# Minibinder design against dTDP-4-dehydrorhamnose 3,5-epimerase

Target, a bacterial dTDP-4-dehydrorhamnose 3,5-epimerase: MKAEPLKILGMFLITLEKHGDERGFFLETYRESLFAEFGIHDKFVQDNRSFSLKNVLRGMHYQIQKPKANMVSVLRGKIFDVGVDLRQNSSTFGQWCGVELSAEKPQHLFLPAGVAHGFCTLSDENEMTYKCAGYYDPNDEGGLLWNDPIVGIEWPVANPLINERDNTFPTLSEISAWRLPQLSL

Starting design, a 69-residue minibinder: MTLEELAAILKEQREGRERQIRILLLQMANAAAEGAPREERRRYREFLRQLLREYEAIVEAEEAVAAAQ

Predicted complex (target, then binder):
């Protein structure tokens, strides 16, 4: 495994090593001691899985009072996976970073607590898994509009399929500073 | 860490604070348009003062590093 820091402070692209032959493959997807050497000390307590068809966009999601880190992987298909830095003490506040994740090139995108997450799908069928360093709390959800003009995410899909909730999230200027991720000192 | 590396870090921090101040001003304008309570408007002004102090501290540090090069 190899970790590469990204433009947004504390985001990493982690490349996995796939071992295989004519029968199939094996790879380690997570090893706590190795990830600690990368500077990732988060305790992942919840794993999620999702499926989406082509041209689906979901995001941008975060938690307000209980912000949590997320680690995203693709099990089938290909996605464009995006973080937006909503940490108000960060030098990259309001910036975004996106990477292509696929089943063919096994990688994790690590998003630290306070970085909002979203993605759009590029294959006909896409399966993802998320490791979360905190529990999902539906009463603590915040949302940022996917095409917010200040953040300016460059999505590779022109007319994505988005549910009503995600397509009606506020822009960054419309979100109260106290409804952005609240990080402890 | 070299002076060149420190200068790059400080530049990134300054640009980040400039961005944050710009966004905060937009948030303040939106809060005013929505009729935000007096206390919320005061909290915004306090936050702006804090960001401006931090911005000036970064600029002074950049000038000090530039003078040492």
């Amino acid at each position: 495994m190899k970790a590469e820091p990204l433009k947004i402070l504390g985001m990493f692209l982690i490349t996995l090593e796939k071992h295989g032959d004519e029968r199939g493959f094996f790879l380690e997807t997570y090893r706590e001691s190795l990830f600690a050497e990368f500077g990732i000390h988060d305790k992942f307590v919840q794993d999620n899985r999702s499926f989406s068809l082509k041209n689906v966009l979901r995001g941008m999601h975060y938690q307000i009072q209980k912000p949590k880190a997320n680690m995203v992987s693709v099990l089938r298909g290909k996605i464009f996976d995006v973080g937006v830095d909503l940490r108000q003490n960060s030098s990259t506040f309001g910036q975004w970073c996106g990477v292509e994740l696929s089943a063919e090139k096994p990688q994790h995108l690590f998003l630290p607590a306070g970085v909002a997450h979203g993605f759009c799908t590029l294959s006909d069928e896409n399966e993802m898994t998320y490791k979360c360093a905190g529990y999902y709390d539906p009463n603590d959800e915040g949302g940022l509009l996917w095409n917010d003009p200040i953040v300016g995410i460059e999505w590779p899909v022109a007319n994505p399929l988005i549910n009503e909730r995600d397509n009606t999230f506020p822009t960054l200027s419309e979100i109260s500073a106290w409804r952005l991720p609240q990080l402890s000192l | 860490m070299t002076l060149e590396e420190l200068a790059a870090i400080l530049k990134e921090q300054r640009e980040g604070r400039e961005r944050q101040i710009r966004i905060l001003l937009l948030q303040m304008a939106n809060a005013a348009a929505e009729g935000a309570p007096r206390e919320e408007r005061r909290r915004y002004r306090e936050f702006l003062r804090q960001l401006l102090r931090e911005y000036e501290a970064i600029v002074e540090a950049e000038e000090a590093v530039a003078a040492a090069q």

The site on the target comprised the loop from Q88 to F93, the strand residue Q95, the loop residue I150, and a stretch running from a helix (L172 to E174) into another loop (I175 to L180). The binder faced it with its first and second helices.

All structures and shifts in binding described here were computed, and none was checked by experiment. Each step changed the current lead, meaning the best design up to that point, and was compared with it.

## 1. Q27M+L51Q

Binder Q27, on the first helix, lay against target S173 and hydrogen-bonded to the backbone of I175. L51, on the second helix, had no consistent contact with the target. Predicted binding was sharply reduced, and the starting design remained the lead.

The variant could not be placed reliably on the target. Methionine is about as long as glutamine but lacks its amide, so the lost hydrogen bond was a plausible cause, though L51Q may have contributed.

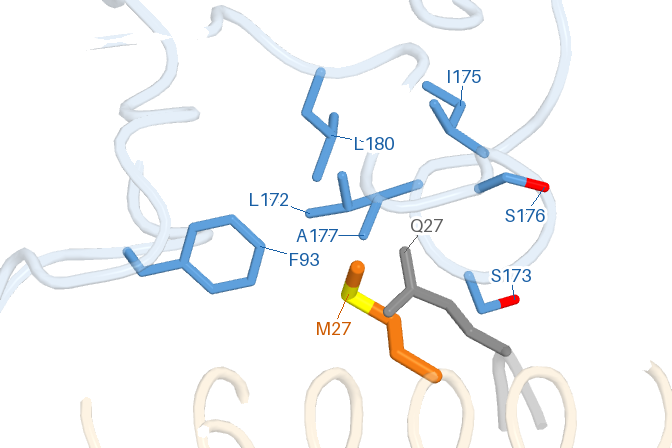
Q27M near target S173 and I175, with the old side chain in gray, the new one in orange and target residues in blue. These views use one predicted model apiece and draw its polar contacts as dashes; the text goes by what most predictions agree on, which may be fewer bonds.

## 2. E12G+I23V

Both changes were on the binder's first helix, where E12 only grazed target S91 and I23 sat against the hydrophobic group of F93, I150 and L172. The pair improved predicted binding and was carried forward.

G12 remained marginal to the interface, while V23 kept F93 and L172 and gave up I150. Elsewhere, binder R17 gained a hydrogen bond to the backbone of target N89, and Q27 reached target A177. The smaller side chains may have let the helix settle differently, but neither change could be credited alone.

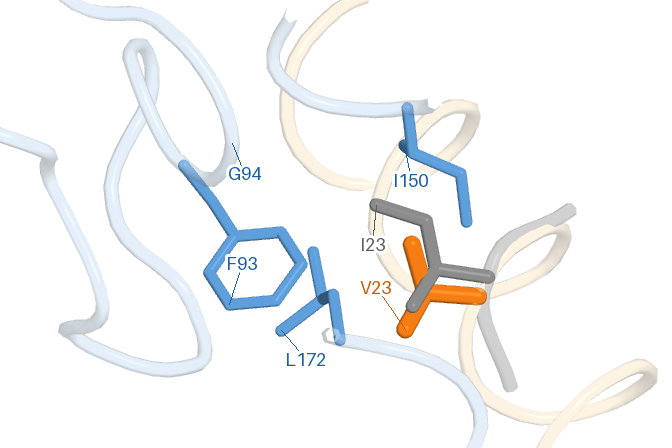
I23V beside target F93, I150 and L172.

## 3. R19E+R43K

Binder R19, on the first helix, hydrogen-bonded to the backbone of target S91 and F93 and rested on F93 and Q95. R43, on the second helix, lay against target W178. The variant was far inferior by the score and was dropped.

No dependable binding arrangement emerged. Glutamate cannot donate hydrogen bonds to backbone carbonyls as arginine can, and lysine lacks the flat guanidinium group that stacks well on tryptophan. Either loss could have mattered.

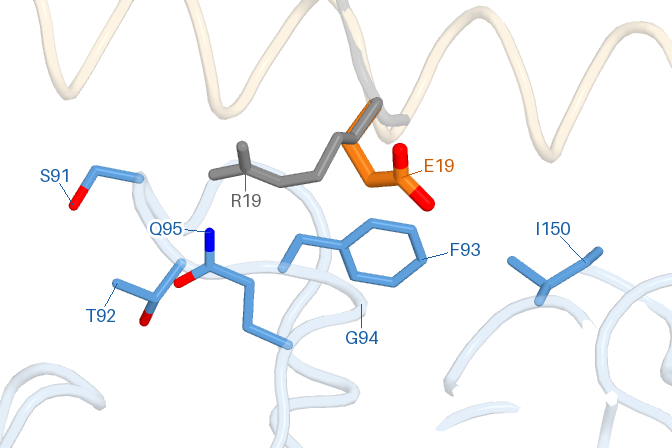
R19E near target S91, F93 and Q95, with the variant laid onto the earlier design's pose.

## 4. Q27L

In the current lead, binder Q27 touched target S173 and A177 and hydrogen-bonded to the backbone of I175. With leucine there, predicted binding was greatly reduced, so glutamine stayed.

The position of the variant on the target was uncertain. Leucine offers only hydrocarbon, and covering a polar backbone group without supplying a partner for it was probably costly.

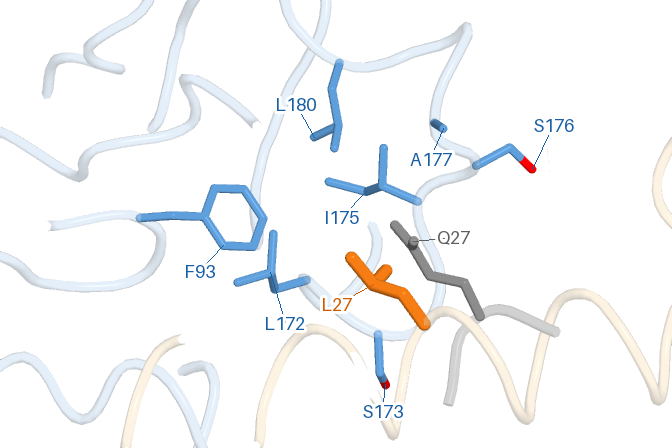
Q27L beside target S173, I175 and A177.

## 5. F47H

Binder F47, on the second helix, rested against target Q88 and A177. The histidine variant was far inferior by the score and was set aside.

It gave no trustworthy model of the complex. Histidine keeps a flat ring but is smaller and much more polar, which suggested that this spot favored a broad hydrophobic face.

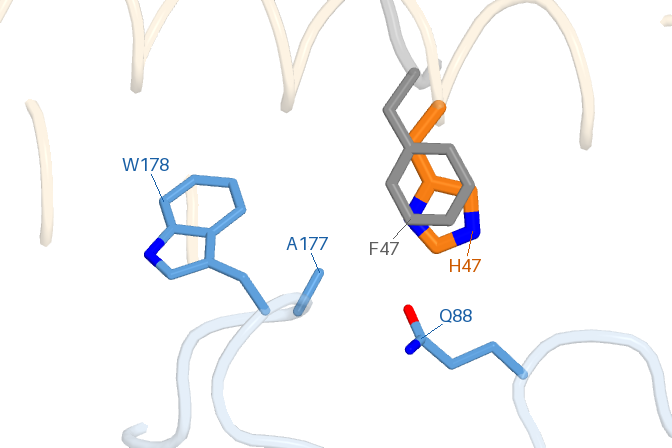
F47H with target Q88, A177 and W178.

## 6. A8E

Binder A8 sat early in the first helix and made no lasting contact with the target. Predicted binding was essentially unchanged, and the current lead was retained.

E8 also stayed clear of the target, which probably explained why the added charge was tolerated. The hydrogen bond from binder R17 to the backbone of target N89 disappeared at no evident cost.

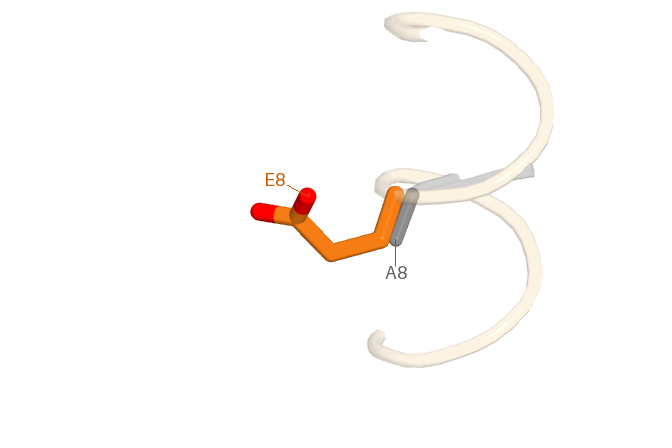
A8E, with no target residue close enough to be drawn.

## 7. Q20Y

Binder Q20, on the first helix, touched target Q88 and F93 and hydrogen-bonded to the backbone of N89. Tyrosine improved predicted binding, and this variant became the current lead.

Y20 kept the contacts with Q88 and F93 but not the hydrogen bond. Binder R17 switched from the backbone of N89 to its side chain. Binder Q27 added a hydrogen bond to the backbone of target L172 and packing against I175, while F47 lost touch with A177. The aromatic ring probably covered the surface around F93 better than glutamine had, and the adjustments elsewhere may have helped too.

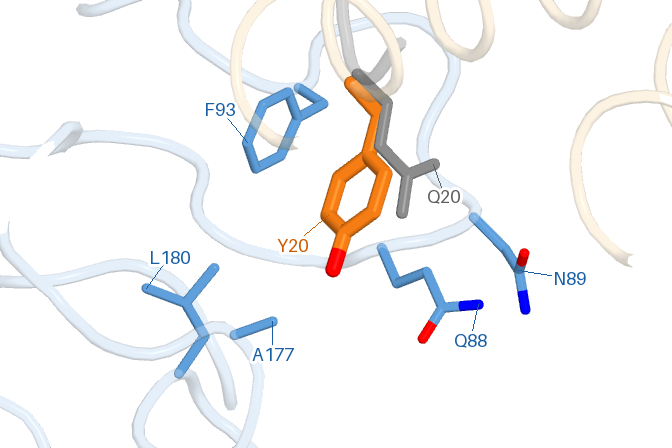
Q20Y beside target Q88, N89 and F93.

## 8. R19D+L26I

Binder R19 hydrogen-bonded to the backbone of target S91 and F93 and lay along Q95. L26, farther along the same helix, touched target S173. Together the changes heavily reduced predicted binding, and neither was kept.

The modelling did not settle on a convincing complex. Aspartate is short and acidic, so it probably could not replace arginine's bonds to the target loop. Isoleucine's branching near the backbone may also have mattered, but its effect could not be separated.

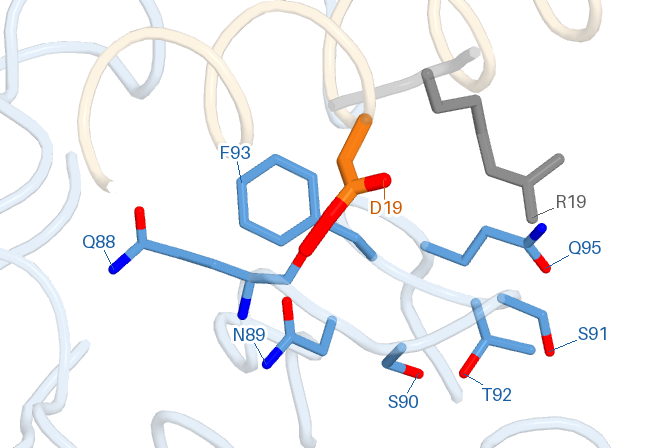
R19D near target S91, F93 and Q95.

## 9. Q27M

Binder Q27 now hydrogen-bonded to the backbone of target L172 and I175 and nestled against S173, I175 and A177. By the score, the methionine variant was far inferior, and the lead stood.

Its placement was unreliable, as in step 1, but this time without L51Q. Since methionine has a similar reach, the likely deficit was the amide, which can both donate and accept hydrogen bonds.

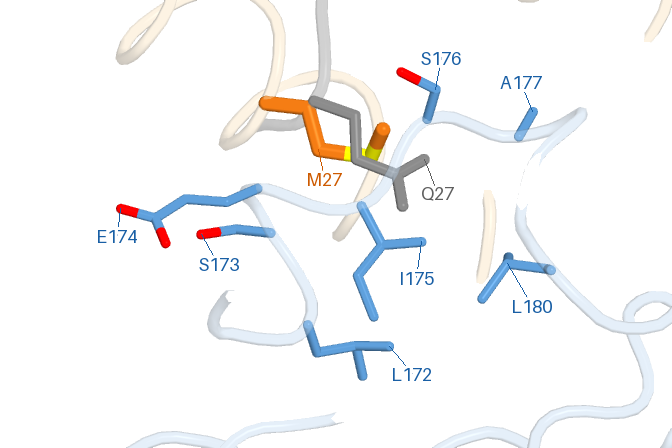
Q27M beside target L172, S173, I175 and A177.

## 10. L24K

Binder L24, on the first helix, only brushed target A177. Predicted binding was much reduced with lysine, and the change was discarded.

No well-defined complex was obtained, which so slight a contact did not explain. Leucine may have supported the packing between the binder's helices, or a charge may have been poorly accommodated so close to the interface.

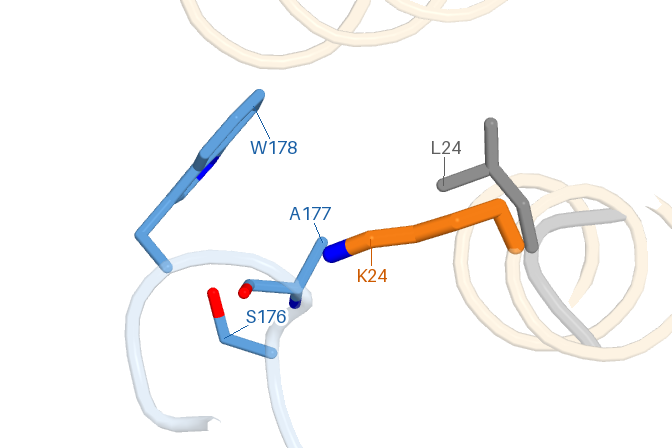
L24K near target S176, A177 and W178, with the variant laid onto the earlier design's pose.

## 11. Q13S

Binder Q13 lay on the first helix, just within reach of target S91. Serine left the design far inferior by the score, so Q13 was retained.

S13 still skimmed S91, and the only contact lost was a distant one, between binder F47 and target W178. The contacts did not account for so large an effect. Serine favors helices less than glutamine does, which may have mattered directly after G12.

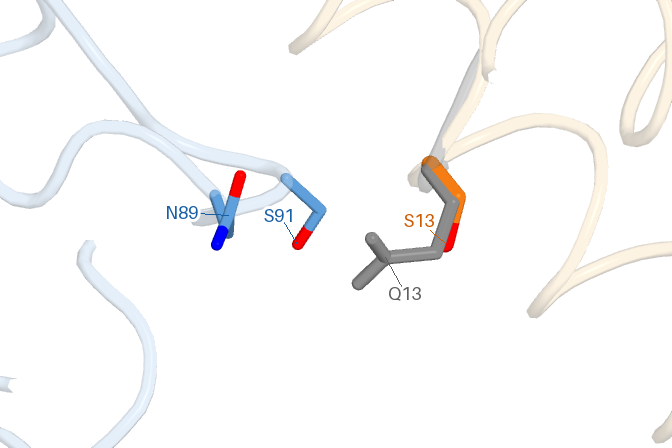
Q13S near target N89 and S91.

## 12. R43T

Binder R43 leaned on the indole ring system of target W178 from the second helix. Replacing it with threonine strongly reduced predicted binding, and the lead was unaltered.

The variant had no clear position on the target. Threonine was probably too short to cover the tryptophan, and it has no positive charge to interact with the aromatic face.

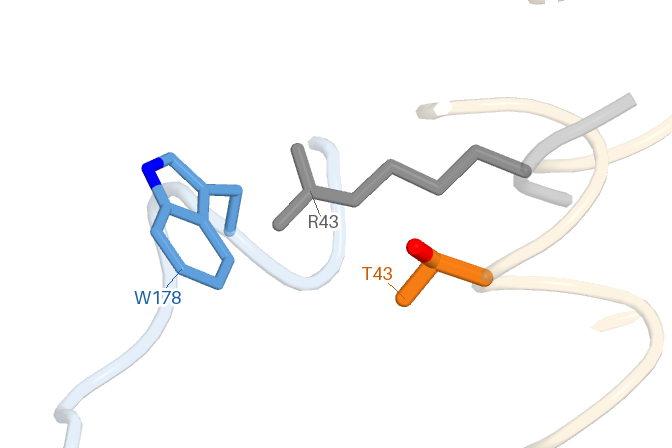
R43T beside target W178.

## 13. R19K

Binder R19 held the backbone of target S91 and F93 through hydrogen bonds and also touched Q95. The lysine variant proved far inferior by the score and was not adopted.

Although the charge was preserved, the complex could not be modelled with confidence. Arginine spreads its hydrogen-bond donors across a plane and can bridge separate carbonyls, a geometry that lysine's single amino group probably could not match.

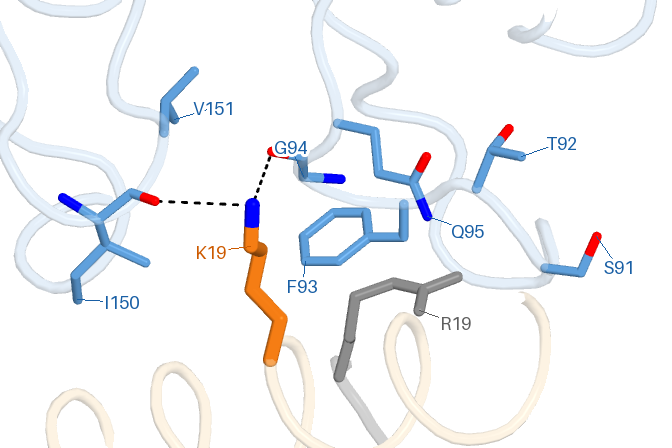
R19K near target S91, F93 and Q95.

## 14. R19T+Q27F

These changes replaced binder R19, bonded to the backbone of target S91 and F93, and binder Q27, bonded to the backbone of L172 and I175. Predicted binding was severely reduced, and both original residues stayed.

No credible docking arrangement was found. Threonine lacks arginine's reach, and phenylalanine is bulky and has no polar group. Each fitted the earlier pattern at its position, although their shares of the loss were unknown.

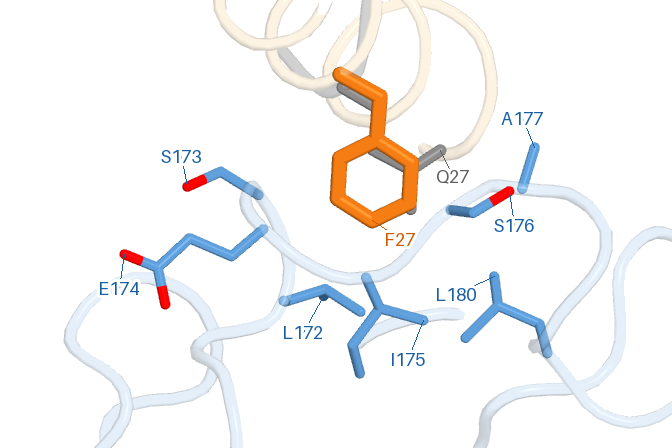
Q27F near target L172, S173 and I175, with the variant laid onto the earlier design's pose.

## 15. G12Q

Binder G12, introduced in step 2, made only glancing contact with target S91. Glutamine was inferior by the score, though not drastically, and glycine was kept.

Q12 hardly touched S91 either, while binder F47 lost its contact with target Q88. Glutamine normally suits a helix better than glycine, so the result hinted that small size or flexibility was useful here. The local contacts offered no explanation.

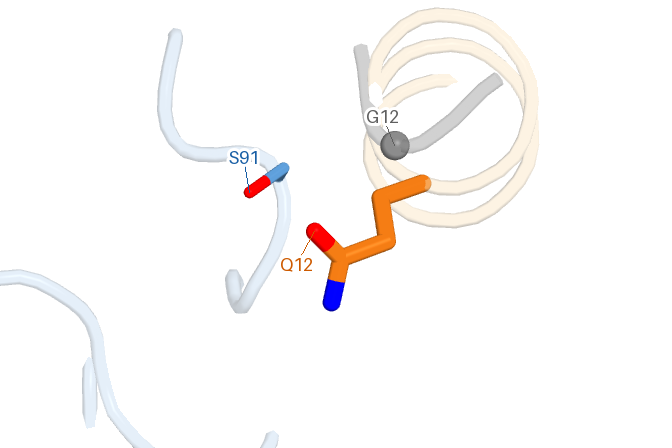
G12Q near target S91.

## 16. R43V

The target partner of binder R43 was still W178. With valine in its place, predicted binding was reduced by a wide margin, and the lead did not change.

The binder's placement again became uncertain. Valine, like threonine, is short and branched near the backbone. Hydrophobicity alone apparently could not substitute for a long, charged side chain lying across the tryptophan.

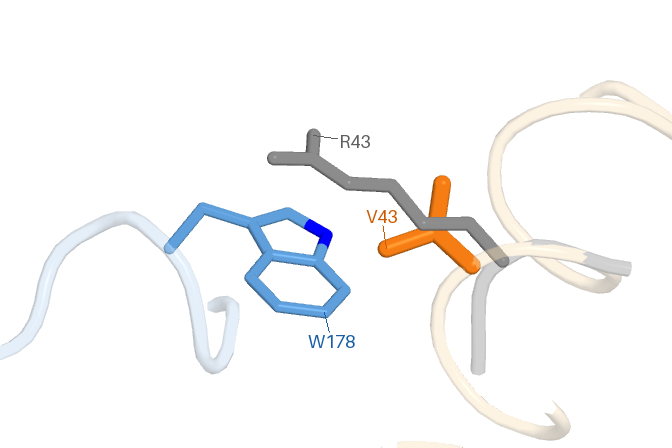
R43V beside target W178, with the variant laid onto the earlier design's pose.

## 17. R17K

Binder R17, on the first helix, hydrogen-bonded to the side chain of target N89. The lysine variant was superior by the score and became the current lead.

K17 kept that hydrogen bond, so the contacts did not explain the gain. An amino group was apparently enough for this asparagine, whereas lysine had not sufficed against the target backbone in step 13.

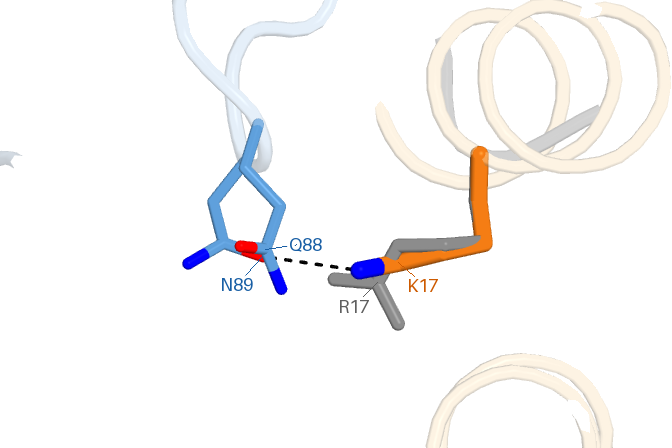
R17K beside target Q88 and N89.

## The resulting design

The best design came from step 17: MTLEELAAILKGQREGKERYIRVLLLQMANAAAEGAPREERRRYREFLRQLLREYEAIVEAEEAVAAAQ

It carried E12G+R17K+Q20Y+I23V relative to the start. Its predicted binding was greatly improved, and its interface was modelled with confidence.

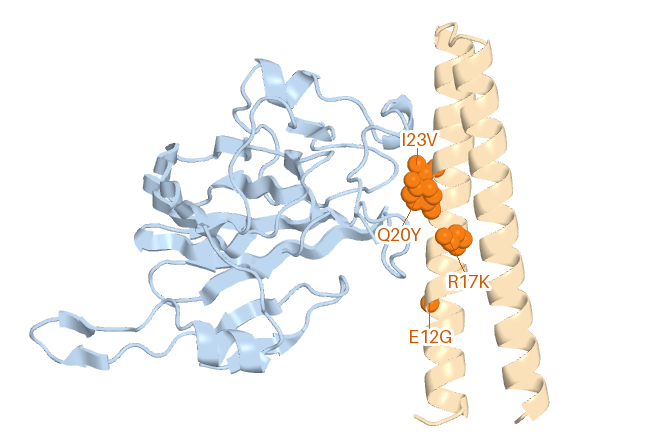
The whole final complex, with the target in pale blue, the binder in pale orange and the side chains that differ from the start as orange spheres.

## What the predictions favored

The predictions favored polar side chains matched to the exposed backbone on both sides of the site. Binder R19 bonded to target S91 and F93, and binder Q27 to target L172 and I175. Every variant that replaced either had far weaker predicted binding, including lysine alone at 19 and leucine or methionine alone at 27.

Between them, the models favored an aromatic Y20 against target Q88, F93 and finally L180. The compact hydrophobic V23 sat against F93 and L172, though its benefit was never isolated. At the edge, lysine was preferred to arginine at binder position 17, facing target N89.

On the second helix, the predictions favored a long cationic R43 on target W178 and a hydrophobic F47 ring against Q88, A177 and W178, with short branched residues at 43 and histidine at 47 best avoided. Binder Y44 hydrogen-bonded to the backbone of target A177 and touched W178, while binder L26 and N30 met target S173 and E174. None of these was changed alone, so their requirements remained open.

Sparse contact did not make a position safe to change. Glutamate was tolerated at binder position 8, away from the target, but the predictions favored keeping G12, Q13 and L24 over glutamine, serine and lysine, respectively.